Researcher: The target is an imelysin family protein from Mesorhizobium.

Target sequence: MGKAGRFAAQWASPGPDNPLYRDGSEAVTELMGAFINGLELVRDQRLKSFFGASPDEDKPKQAIYWRSGLTGAALAANLDGMNRLFQASNLGDALPKDERWIADSIEIQLVNGVAAAREASGPATEVLADSKRRAALEHFQLITSSLSNLFGTRLSGAFGLTAGFSSLDGD

Starting binder sequence: NNKELYKLYYNLQRFLLFNADKKNRAKIAKEYGDSPVPKFEDEEEFIEFAKKALKKFGLEEKYEDFVKEFLR

This is the structural model for those sequences.
Amino acid sequence: MGKAGRFAAQWASPGPDNPLYRDGSEAVTELMGAFINGLELVRDQRLKSFFGASPDEDKPKQAIYWRSGLTGAALAANLDGMNRLFQASNLGDALPKDERWIADSIEIQLVNGVAAAREASGPATEVLADSKRRAALEHFQLITSSLSNLFGTRLSGAFGLTAGFSSLDGD
Amino acid sequence: NNKELYKLYYNLQRFLLFNADKKNRAKIAKEYGDSPVPKFEDEEEFIEFAKKALKKFGLEEKYEDFVKEFLR
């Protein structure tokens, strides 16, 4: 069982004496870090390496799998994996009712990002030269920025990570 | 807090991005990539938001196209 599997098992076995619940903010923080780091990989490394602010700044040969036409599929797989992890985490169910829109928005944008990446199908040179497929990458980029805010600011804030981390201050 | 209203909000972002002229695409990406997600109490509130957004980016004549694609 991998590291994620052990983490998920600890999360799924709640109780007053469960060490994960005593350190629940630590478990949530590690999971949040996984989402935020995954978004940084997708947006700042896999996308920005080849996708410029304008077509003149595009660098198609910097895309992973640029010749085989699997660049979009790789981007889609990254967000699909995040969506599967987010759903398995049940973090949405832990949110107060008035903050559950955050989880809804995350799921919606992860699904939209998978679709946008799949619209950008084909070799990177062809994708970037096609106005519709390039627009799909513009949409994907917007989605990854939106997700970064949703995870890094909204979801993190809703779980009170500063309140959870304040146990280091003797709270 | 209706999940369908958030789907509509994100559909509006895509609609704006795909229909806007070149100079407005950058403004749309900046505005919606980093902005707080609005709270909508009902569909009427979303519709007022959508009309303002379409007008802001010169797309008010596309309102009926948006309605046909996403509100019906």

Modeller: All structures and binding outcomes here come from prediction, with nothing measured.

Researcher: What happens with F18L/G33F in the binder?

Modeller: The modelled interaction gets much weaker. In helix 1, F18 rests against target A135 and H139, whereas leucine only grazes A135. In helix 2, G33 trades a backbone hydrogen bond with target S146 for phenylalanine packing on H139 and L142. The binder shifts, and either mutation could be responsible.

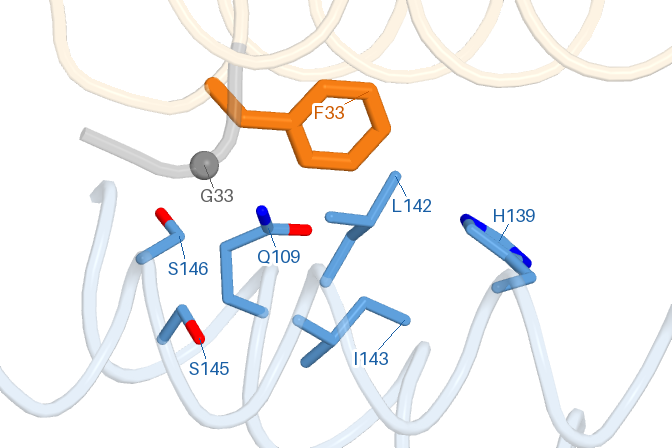
G33F near target H139, L142 and S146, with the old side chain gray, the new one orange and target residues blue. Here and below, any dashes link polar atoms that lie close in one sampled model; some don't hold up in repeat predictions, and the text doesn't count them.

Researcher: And L17F, in helix 1?

Modeller: It is expected to help, and becomes the reference. Leucine touches target E138 and H139; phenylalanine lies against E138 and L142, perhaps because its broader face reaches that hydrophobic side chain. Binder Y32 also gains a hydrogen bond to target Q109.

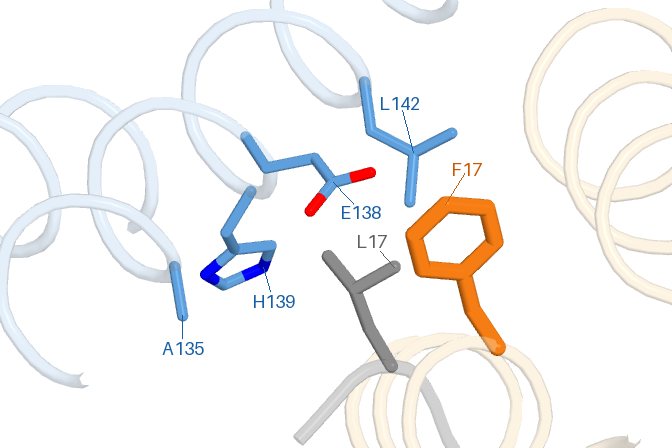
L17F with target E138, H139 and L142.

Researcher: What about S35H, in the loop?

Modeller: That is predicted to be strongly deleterious. Serine brushes target R154, while histidine finds no lasting contact. Binder D34 loses its backbone hydrogen bond to R154, and Y32 leaves target I143, suggesting that the bulkier ring disturbs this stretch.

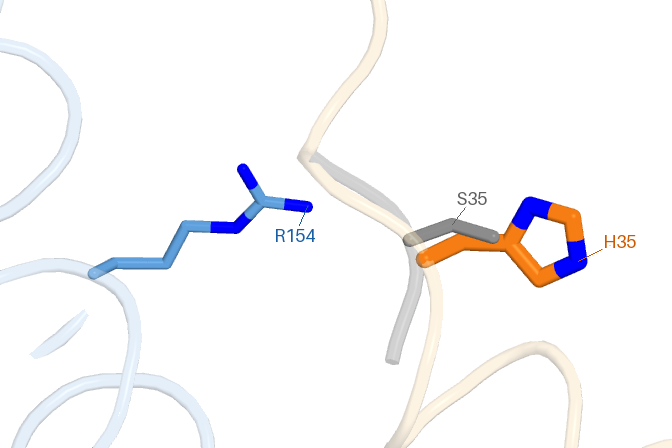
S35H beside target R154.

Researcher: How does Y6R fare, in helix 1?

Modeller: It is expected to hurt badly. Like tyrosine, arginine packs against target W101 and D104, and it adds a salt bridge to D104. But binder K3 loses target I108, and Y32 loses Q109. A flexible, charged chain may position the binder less well than a ring.

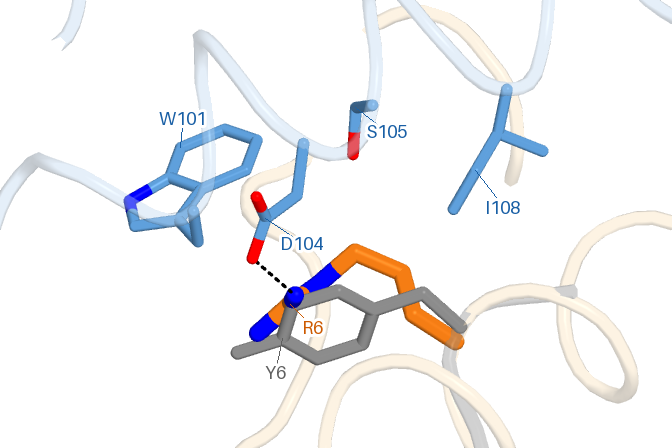
Y6R with target W101 and D104.

Researcher: What does Y6F/G33N do?

Modeller: The modelled interaction weakens. F6 retains tyrosine's contacts with target W101 and D104 and adds I108. N33 settles against target N149, which glycine only skims. Meanwhile binder K3 loses target I108 and Y32 loses I143. The two mutations' effects cannot be separated.

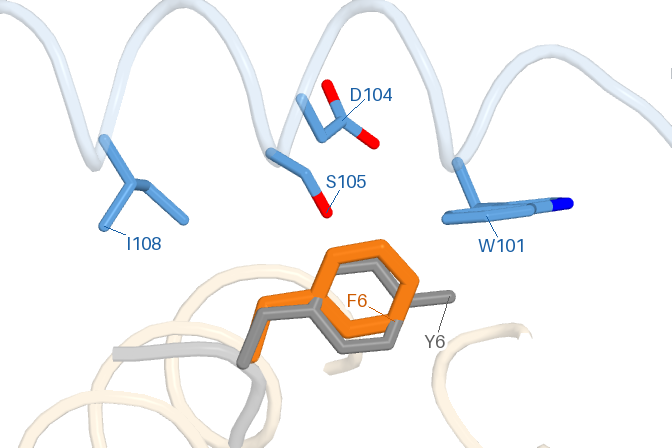
Y6F with target W101, D104 and I108.

Researcher: And F17M/Y32Q?

Modeller: This pair is predicted to be highly deleterious. M17 keeps target L142 but loses E138. Y32, in helix 2, hydrogen-bonds to target Q109 and packs against Q109, L142, I143 and S146; glutamine merely grazes L142. The binder shifts, plausibly because two broad rings are gone.

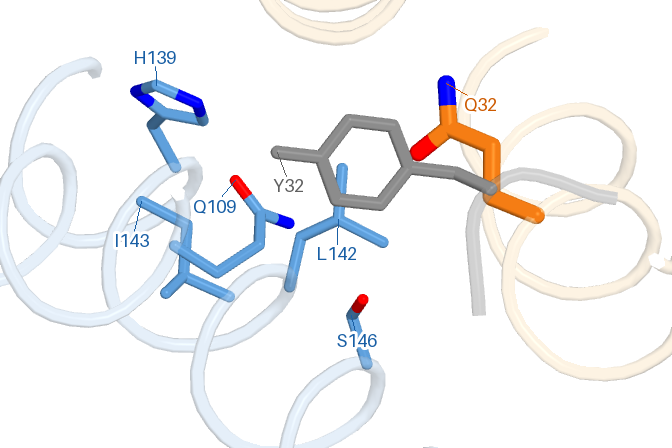
Y32Q with target Q109, L142, I143 and S146.

Researcher: What comes of D34Y, in helix 2?

Modeller: Expect it to hurt considerably. Tyrosine lies against target S145, but the backbone hydrogen bond from position 34 to target R154 disappears, as does binder Y32's bond to target Q109. Accommodating the ring may pull the backbone out of place.

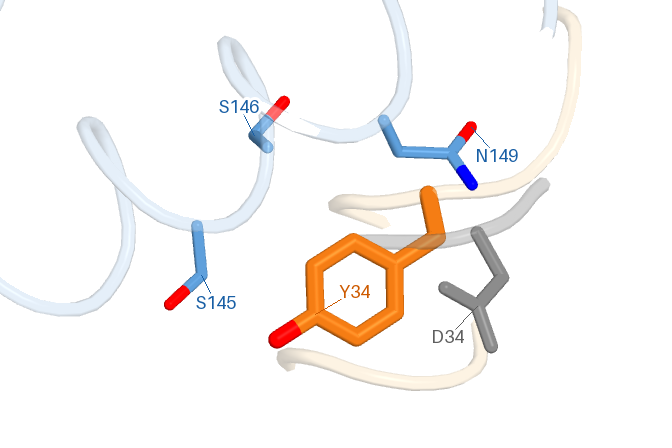
D34Y near target S145, S146 and N149.

Researcher: How about Y6F/R25F?

Modeller: The modelled interaction becomes far weaker. Here F6 holds target W101 but loses D104. In helix 2, R25's salt bridge with target E138 gives way to simple packing, and binder F18 loses target A135 and E138. Removing the charge pair may matter, though R25F is not tested alone.

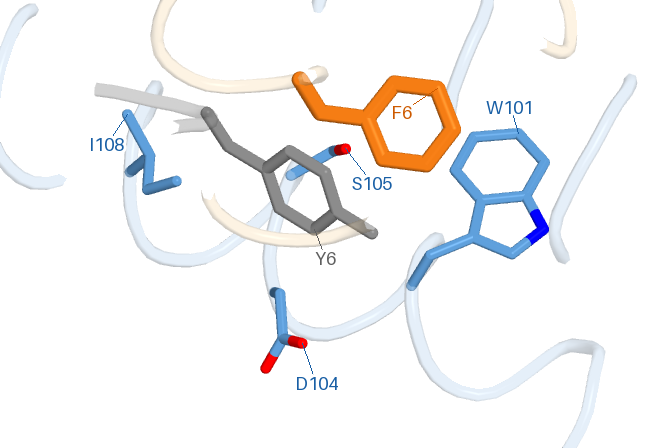
Y6F with target W101 and D104.

Researcher: And Y10F/P36E?

Modeller: The pair is predicted to be beneficial and joins L17F in the reference. In helix 1, F10 keeps tyrosine's contacts with target S105 and Q109 but drops I108. Loop residue P36 packs against target W101 and R154, while glutamate only brushes R154. The gains appear elsewhere: binder R14 hydrogen-bonds to target H139, and binder S35 hydrogen-bonds to target S146 and touches L150. Removing proline might let the loop settle, but neither mutation can be credited individually.

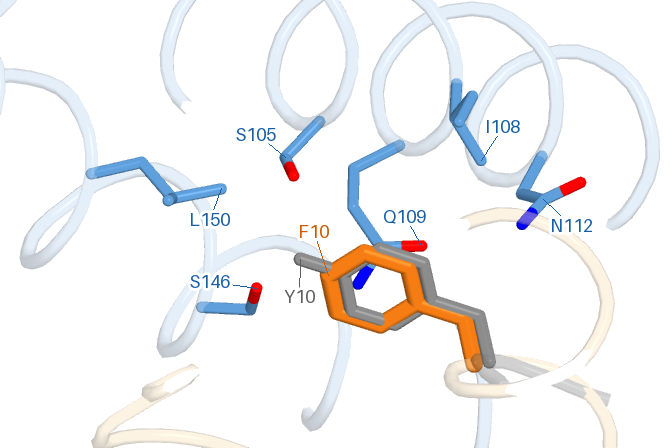
Y10F with target S105, I108 and Q109.

Researcher: What if F10S follows?

Modeller: It is expected to hurt a great deal. Serine hydrogen-bonds to target N112 but gives up the ring's packing on S105 and Q109. The binder moves, and its Y32 loses the bond to target Q109. Position 10 seems to need bulk more than a polar bond.

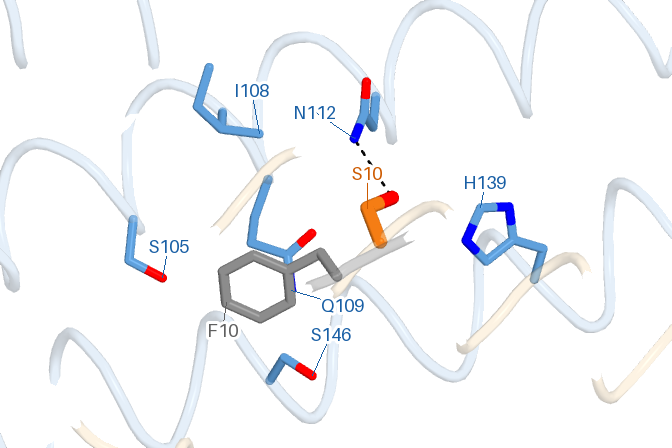
F10S with target S105, Q109 and N112.

Researcher: What about F18V/Y32F?

Modeller: The modelled interaction weakens sharply. F18 covers target A135, E138 and H139, none of which valine holds steadily. Lacking the hydroxyl, F32 cannot hydrogen-bond to target Q109 and retains only L142. Both sites lose contacts, so either could contribute.

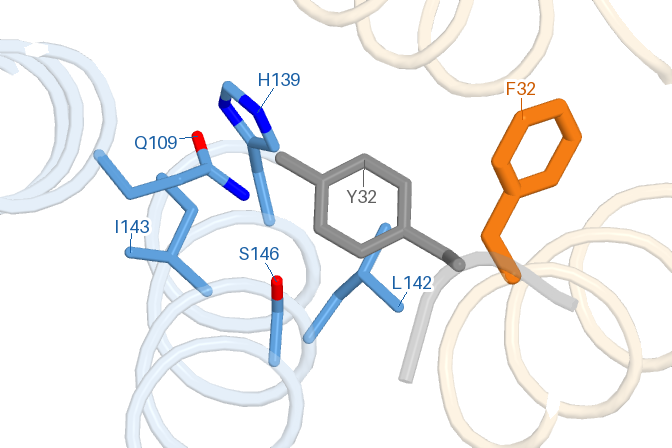
Y32F with target Q109, L142, I143 and S146.

Researcher: And F17Y/S35D?

Modeller: That step is predicted to be deleterious. Y17 preserves the packing on target E138 and L142 and adds a hydrogen bond to E138. D35, however, only skims target R154, giving up serine's hydrogen bond to S146, packing on L150 and backbone bond to R154. The contacts point toward the loop, without isolating it.

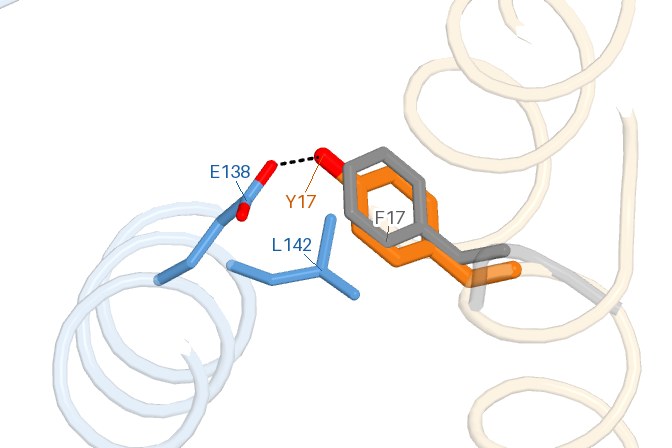
F17Y with target E138 and L142.

Researcher: How does F17K/A29W come out?

Modeller: It is expected to hurt substantially. Despite its opposite charge, K17 hardly reaches target E138, and it loses L142. In helix 2, W29 packs against target Q141 and L142, where alanine only grazes L142. Binder E36 gains a salt bridge with target R154, but Y32 loses Q109. The new contacts apparently cannot replace the old.

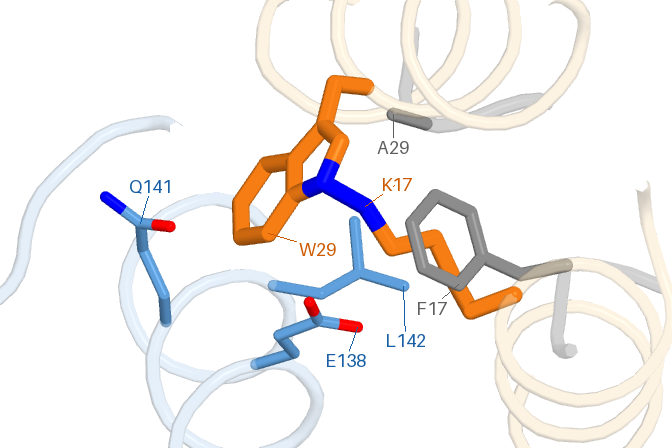
F17K/A29W with target E138, Q141 and L142.

Researcher: What does D34Q do?

Modeller: It is predicted to be neutral, so the reference stays. Glutamine maintains the backbone hydrogen bond to target R154, and binder E36 gains a salt bridge with that arginine. Position 34's negative charge appears dispensable, consistent with a contact made through the backbone.

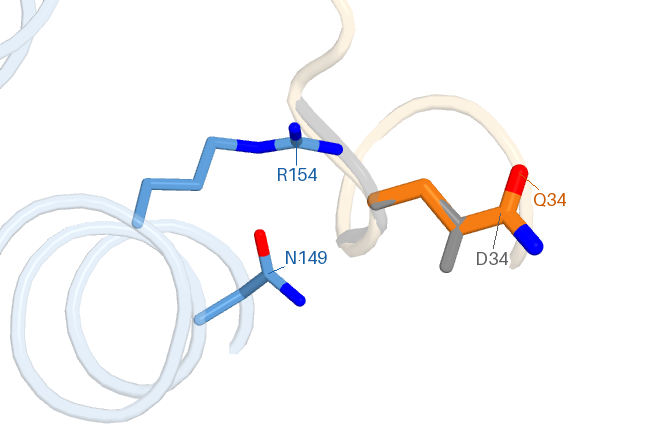
D34Q with target N149 and R154.

Researcher: And A29S/E36F?

Modeller: The modelled interaction gets markedly weaker. S29, like alanine, just brushes target L142, and F36 packs against target R154, which glutamate only skims. Yet binder R14 loses its bond to target H139, and Y32 loses Q109. The local contacts do not explain these losses.

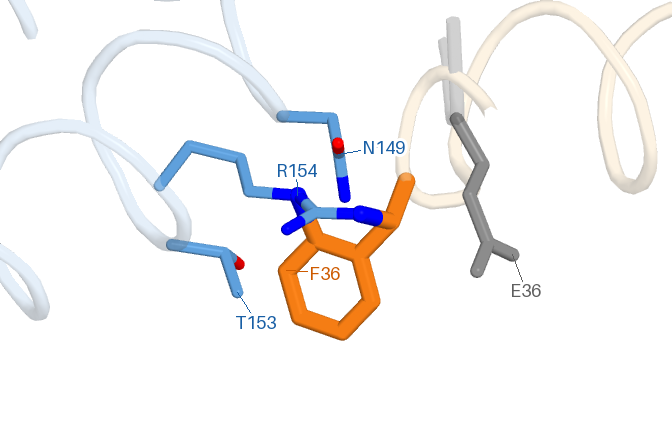
E36F with target N149, T153 and R154.

Researcher: Which design is best overall?

Modeller: The one carrying Y10F/L17F/P36E. It is predicted to bind far better than the start, with a confidently modelled interface.

Final binder sequence: NNKELYKLYFNLQRFLFFNADKKNRAKIAKEYGDSEVPKFEDEEEFIEFAKKALKKFGLEEKYEDFVKEFLR

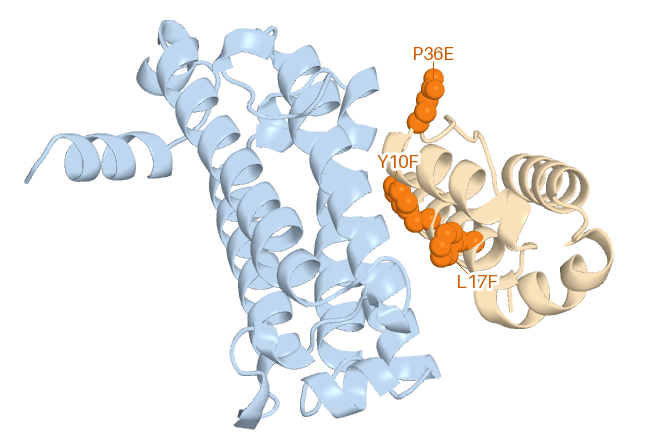
The final complex, with the target pale blue, the binder pale orange and side chains that differ from the start as orange spheres.

Researcher: What does this target want from a binder?

Modeller: The predictions favor aromatic side chains along binder helix 1: Y6 against target W101 and D104, F10 against S105 and Q109, F17 against E138 and L142, and F18 against A135, E138 and H139. Single mutations support rings at 6, 10 and 17; the evidence for 18 comes from pairs. Around them, binder K3 forms a salt bridge with target E107, K3 and K7 cover target I108, and binder R14 hydrogen-bonds to target H139.

In helix 2, they favor tyrosine at 32, whose ring packs broadly while its hydroxyl can bond to target Q109, a bond lost in many poorer variants. Binder position 34 accepts aspartate or glutamine, with its backbone bonding to target R154. A small serine suits 35, facing target S146, L150 and R154, and binder V37 rests on target W101.

They disfavor shrinking position 10, placing bulky rings at 34 or 35, and trading established packing for an isolated salt bridge or hydrogen bond.